# Changing a nanobody at an acidic helical surface

A protein surface that mixes charged and nonpolar side chains poses a problem of balance. A binder must compensate the charges it takes out of water, while fitting the nonpolar patches closely enough to gain from burying them. The target here, an MmcQ/YjbR family DNA-binding protein, presented such a site, with a helix rich in aspartate and glutamate beside another bearing small, hydrophobic and charged residues.

Target sequence: MTVDDFRRIALSLEGAEEGSHMGAVDFRVGGRIFATLASAREGYGNLMLTPEQQRDFVEEAPDLFLAIKGGWGRMGATHIRLAAVQEDVLAGALRAAWKTGLEKSKRSGQAKTKKKKPLHG

Starting nanobody (VHH) sequence: QLQLVESGGGLVQAGGSMRLSCAASRNIINAIFGWHRQAPGKQRELVAKIRARRTSYADSVKGRFTISRDNTKNTVYLQMNSLKVEDTAVYYCAAEPYEEDGVYWGQGTQVTVSS

All structures and outcomes described here were predicted computationally, and none was verified by experiment. Residues are numbered sequentially along each chain, without an antibody numbering scheme.

In the starting model, the nanobody's binding loop CDR2 faced the acidic helix, while CDR1 and CDR3 reached both helices. Each variant was compared with the baseline, meaning the best design up to that point.

## Tyr98 to Ala

Changing Tyr98 to Ala in CDR3 was predicted to be deleterious. The tyrosine had rested against target Asp56 and Phe57 and formed a hydrogen bond to Asp56. The variant could not be placed reliably on the target, so its contacts were unknown. A methyl group offers neither a broad ring nor a hydroxyl, and losing either could have contributed. Tyr98 was retained.

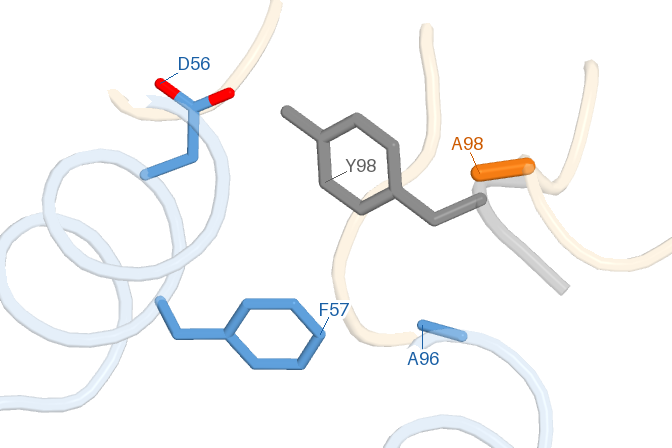
Tyr98 to Ala, with the old side chain in gray, the new one in orange, and target Asp56, Phe57 and Ala96 in blue. Only one of the repeated predictions is pictured each time, with dashes for its possible hydrogen bonds; only those that persist from model to model count as bonds in the text.

## Arg53 to Ser

With Arg53 changed to Ser in CDR2, predicted binding was reduced. The arginine had lain along target Glu59 and hydrogen bonded to its backbone. No dependable binding geometry emerged for the variant, but serine was probably too short to do the same, and it removed a positive charge near the acidic helix. The baseline stood.

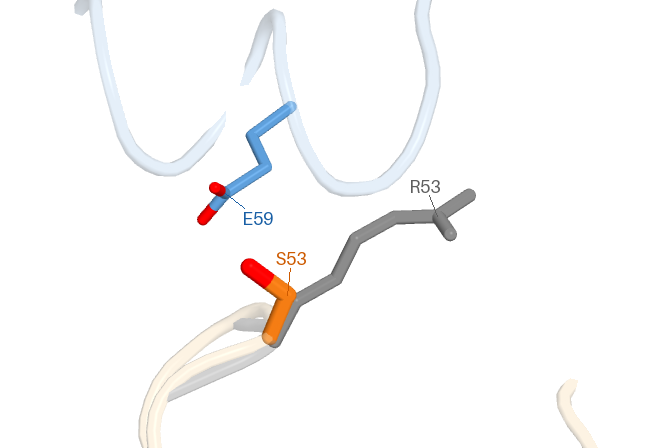
Arg53 to Ser beside target Glu59, with the variant overlaid on the baseline pose.

## Arg54 to Gly

The neighboring CDR2 change, Arg54 to Gly, made the modelled interface deteriorate. Arg54 had formed salt bridges with target Asp56 and Glu59, although it also lay against the similarly charged target Arg55. Glycine left the binding position uncertain and was not kept. Any relief from repulsion was apparently outweighed by the missing salt bridges, or by added flexibility in the loop.

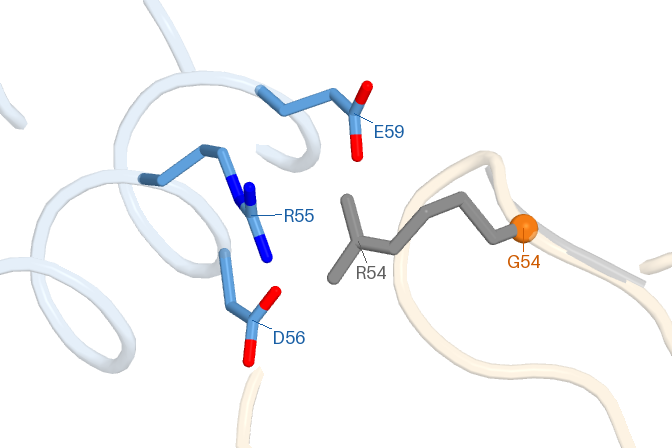
Arg54 to Gly, superimposed on the baseline pose, with target Arg55, Asp56 and Glu59.

## Ile29 to Arg

Changing Ile29 to Arg in CDR1 reduced predicted binding. Isoleucine had nestled against target Glu60 and Ala61. An arginine could in principle pair with the glutamate, yet the model found no convincing arrangement for the complex. This position may have suited a compact nonpolar group better than a long charged one that is costly to take out of water. Ile29 stayed.

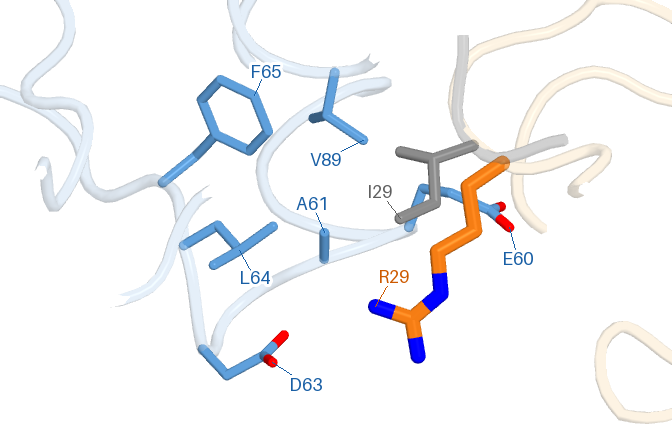
Ile29 to Arg among target Glu60, Ala61, Asp63, Leu64, Phe65 and Val89.

## Arg26 to Glu

A charge reversal in CDR1, Arg26 to Glu, was predicted to be deleterious. The arginine had only grazed target Asp88, and the variant's placement was unreliable, so direct contacts explained little. Because charges also act at a distance, a new carboxylate near an acidic surface may have been unfavorable. The change was discarded.

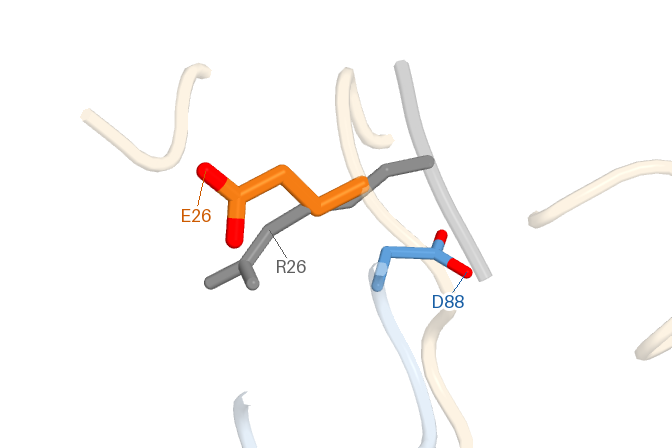
Arg26 to Glu near target Asp88.

## Arg54 to Lys

When Arg54 was changed to Lys, predicted binding was reduced. Lysine preserved the positive charge, but the model was too uncertain to show whether the salt bridges to target Asp56 and Glu59 survived. Arginine's flat guanidinium group can donate hydrogen bonds in several directions, and it plausibly spanned these carboxylates better than lysine's compact amino group. The baseline kept its arginine.

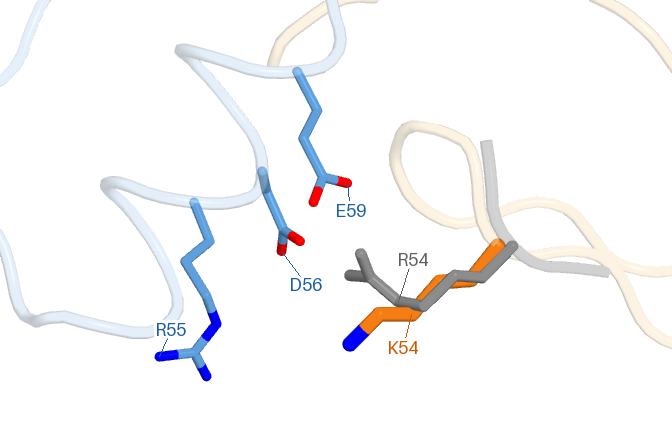
Arg54 to Lys with target Arg55, Asp56 and Glu59.

## Arg51 to Asn

Changing Arg51 to Asn in CDR2 caused the modelled interface to deteriorate. Arg51 had leaned on target Glu52 and formed salt bridges with Glu52 and Asp56. Asparagine is shorter and neutral, so it probably lacked the reach or charge to engage them. The variant gave no trustworthy complex and was set aside.

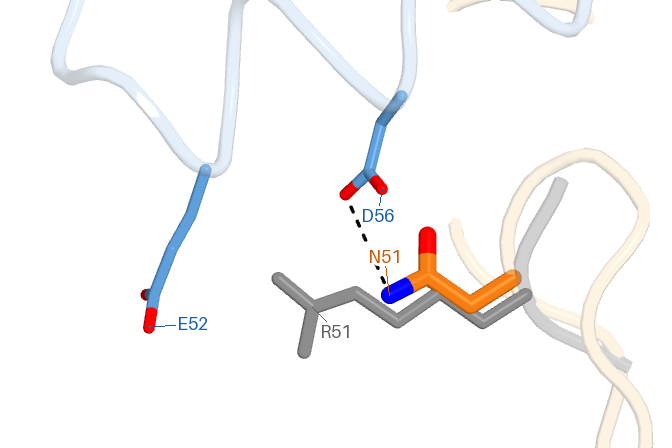
Arg51 to Asn with target Glu52 and Asp56.

## Arg54 to Tyr

The change of Arg54 to Tyr was predicted to be deleterious. Tyrosine offered bulk and a hydroxyl but no charge to pair with target Asp56 and Glu59, and its contacts could not be established. Taken with glycine and lysine, the result suggested that this position depended on both the charge and the shape of arginine. The starting design remained the baseline.

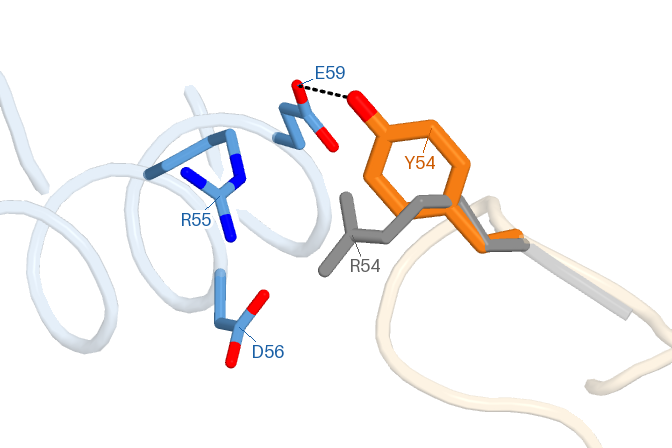
Arg54 to Tyr with target Arg55, Asp56 and Glu59.

## Asp101 to Trp

Changing Asp101 to Trp in CDR3 was predicted to be beneficial. Aspartate had made a salt bridge with target Lys99. Tryptophan instead lay against target Trp98, Lys99 and Leu102 and hydrogen bonded to Glu103. Elsewhere, binder Asn27 gained packing against target Asp88, while binder Tyr98 gained contact with target Gln53 and a backbone hydrogen bond to Lys99.

An indole can cover nonpolar surface, including the hydrocarbon stem of a lysine, while donating a hydrogen bond from its NH. That combination was probably worth more than the salt bridge it replaced. This variant became the baseline.

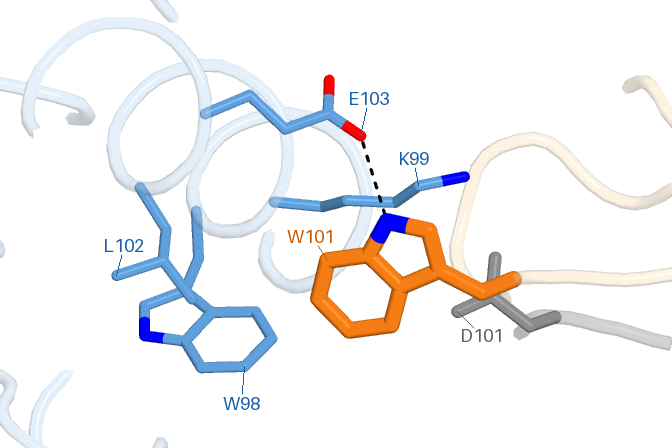
Asp101 to Trp with target Trp98, Lys99, Leu102 and Glu103.

## Arg51 to Lys

With Arg51 changed to Lys in CDR2, predicted binding was essentially unchanged. Lysine touched target Glu52 and Asp56 and kept the salt bridge to Glu52, though not the one to Asp56. Considered alongside the asparagine variant, this suggested that a long, positively charged side chain was sufficient here. With no clear gain, Arg51 was retained.

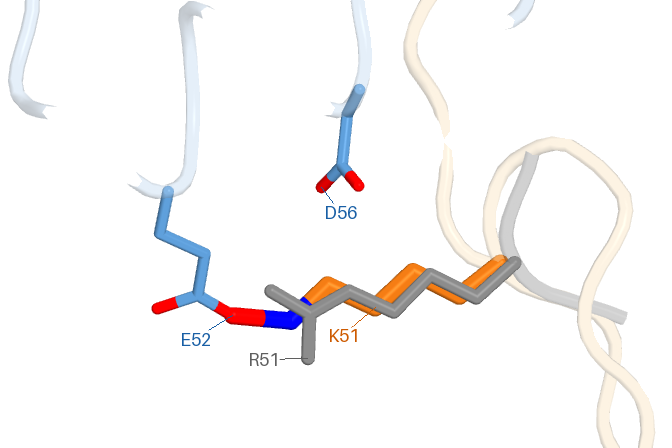
Arg51 to Lys with target Glu52 and Asp56.

## Asn30 to Pro

The CDR1 change Asn30 to Pro improved the modelled interface. In the baseline, asparagine had contacted target Asp56 and Phe57 and hydrogen bonded to the backbone of Asp56. Proline gave up that bond, stayed against both residues and also reached target Glu60. Its nonpolar ring may have been a better neighbor for the phenylalanine, and it may also have steadied the loop. Pro30 joined Trp101 in the baseline.

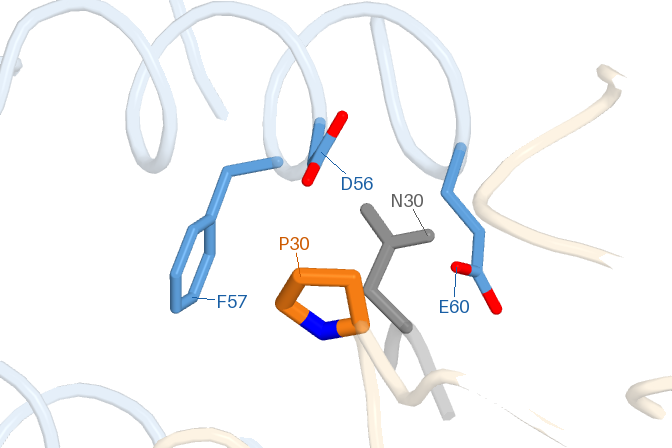
Asn30 to Pro with target Asp56, Phe57 and Glu60.

## Tyr98 to Asp

When Tyr98 was changed to Asp in CDR3, predicted binding was greatly reduced. The tyrosine had contacted target Gln53 and Asp56, with a hydrogen bond to Asp56 and a backbone hydrogen bond to target Lys99. No reliable bound structure was obtained for the variant. Like alanine, aspartate removed the ring, but it also introduced a negative charge where target Asp56 would be expected to repel it. The change was not carried forward.

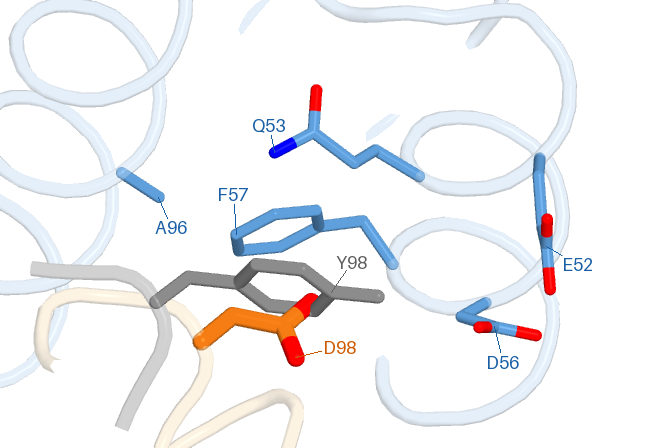
Tyr98 to Asp with target Glu52, Gln53, Asp56, Phe57 and Ala96.

## Pro30 to Leu

Changing Pro30 to Leu in CDR1 improved predicted binding. Proline had touched target Asp56, Phe57 and Glu60. Leucine kept the contact with Phe57 and exchanged the acidic neighbors for target Phe65, Gly92 and Ala93. Binder Tyr98 also came to rest against target Phe57.

The branched side chain appeared to reach a hydrophobic patch between the helices, where the small glycine and alanine left room. The progression from asparagine through proline to leucine suggested that nonpolar fit mattered more here than backbone rigidity. Leu30 entered the baseline.

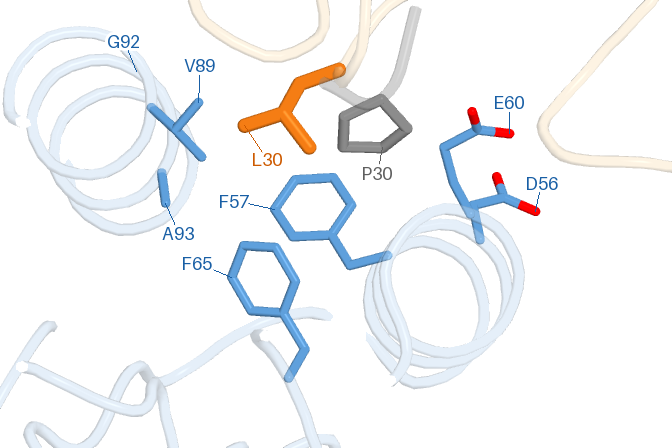
Pro30 to Leu with target Asp56, Phe57, Glu60, Phe65, Val89, Gly92 and Ala93.

## Phe33 to Val

The change of Phe33 to Val in CDR1 was predicted to be neutral. Neither residue made a lasting contact with the target, which probably explained why the smaller side chain made little difference. The result did not address the stability of the nanobody itself. The baseline kept Phe33.

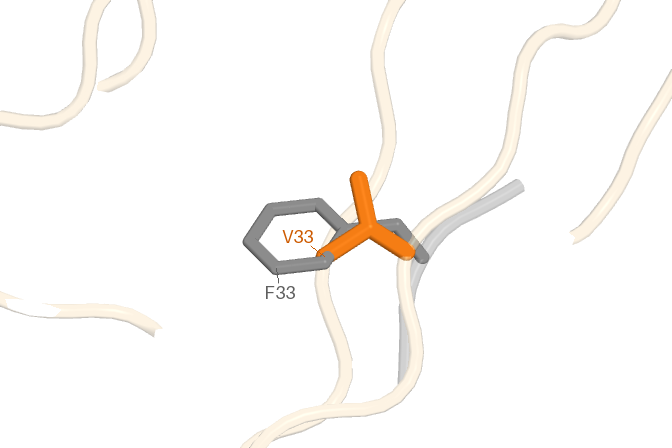
Phe33 to Val, with no target residue near enough to be shown.

## Glu99 to Ala

With Glu99 changed to Ala in CDR3, the modelled interface improved. Glutamate had contacted target Gly92, Arg95 and Ala96. Alanine still touched Gly92 and Arg95 and preserved a backbone hydrogen bond to Arg95, so no new contact accounted for the gain. One possibility was that the carboxylate had been partly shielded from water without a salt bridge to compensate. Ala99 was carried forward.

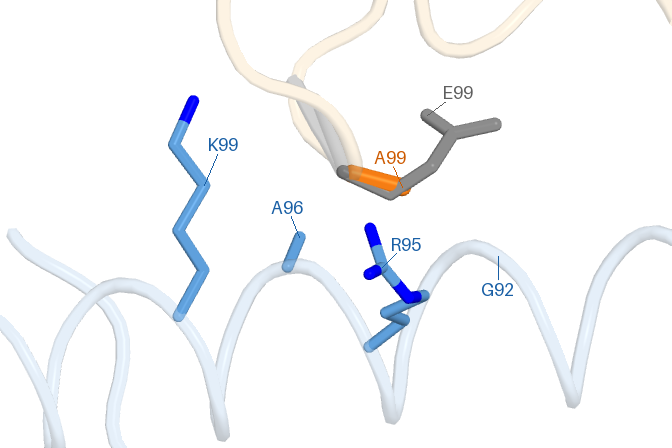
Glu99 to Ala with target Gly92, Arg95, Ala96 and Lys99.

## Trp101 to Asp

Changing Trp101 to Asp, the original CDR3 residue, was predicted to be deleterious. The salt bridge to target Lys99 returned, but the indole's packing against target Trp98, Lys99 and Leu102 disappeared, and a negative charge now sat near target Glu103 in place of a hydrogen bond. Binder Tyr98 and Glu100 also lost their backbone hydrogen bonds to target Lys99. This supported the inference that tryptophan helped seat the surrounding loop, and Trp101 was retained.

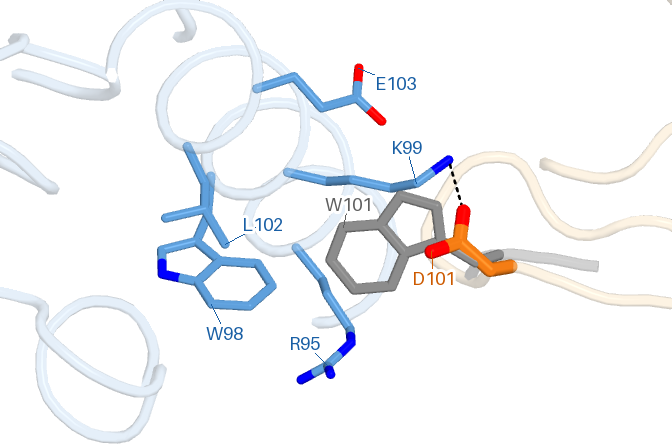
Trp101 to Asp with target Arg95, Trp98, Lys99, Leu102 and Glu103.

## The resulting design

The best design combined Asn30 to Leu, Glu99 to Ala and Asp101 to Trp. Its predicted binding was greatly improved over the start, and its interface was modelled with confidence.

Final sequence: QLQLVESGGGLVQAGGSMRLSCAASRNIILAIFGWHRQAPGKQRELVAKIRARRTSYADSVKGRFTISRDNTKNTVYLQMNSLKVEDTAVYYCAAEPYAEWGVYWGQGTQVTVSS

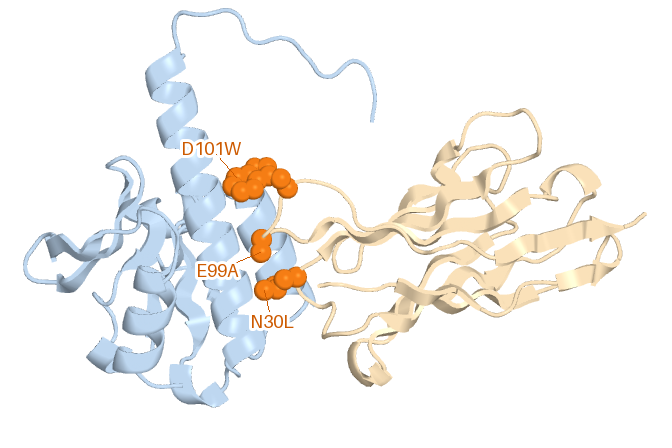
The final complex, with the target in pale blue, the binder in pale orange and the side chains that differ from the start as orange spheres.

## What the predictions favored

Along the acidic helix, the predictions favored long, positively charged binder side chains. Arg54 bridged target Asp56 and Glu59 and tolerated none of the replacements tried. Arginine was preferred to serine at position 53, while position 51 accepted arginine or lysine. Binder framework residues Arg69 and Asn71 engaged target Glu60, but they were never varied.

Toward the other helix, the predictions favored nonpolar side chains sized to their surroundings. Binder Leu30 fitted against target Phe57 and Phe65, the small Ala99 lay beside target Gly92 and Arg95, and Trp101 covered target Trp98, Lys99 and Leu102. Binder Tyr98 linked the helices, its ring and hydroxyl suiting the surface around target Asp56 and Phe57.

The predictions argued against trimming Tyr98 or the CDR2 arginines to small residues, replacing Ile29 with arginine, or placing acidic residues at binder positions 26, 98, 99 and 101. Overall, they favored a binder that met the target's carboxylates with positive charges or hydrogen bond donors and covered the nonpolar patches beside them.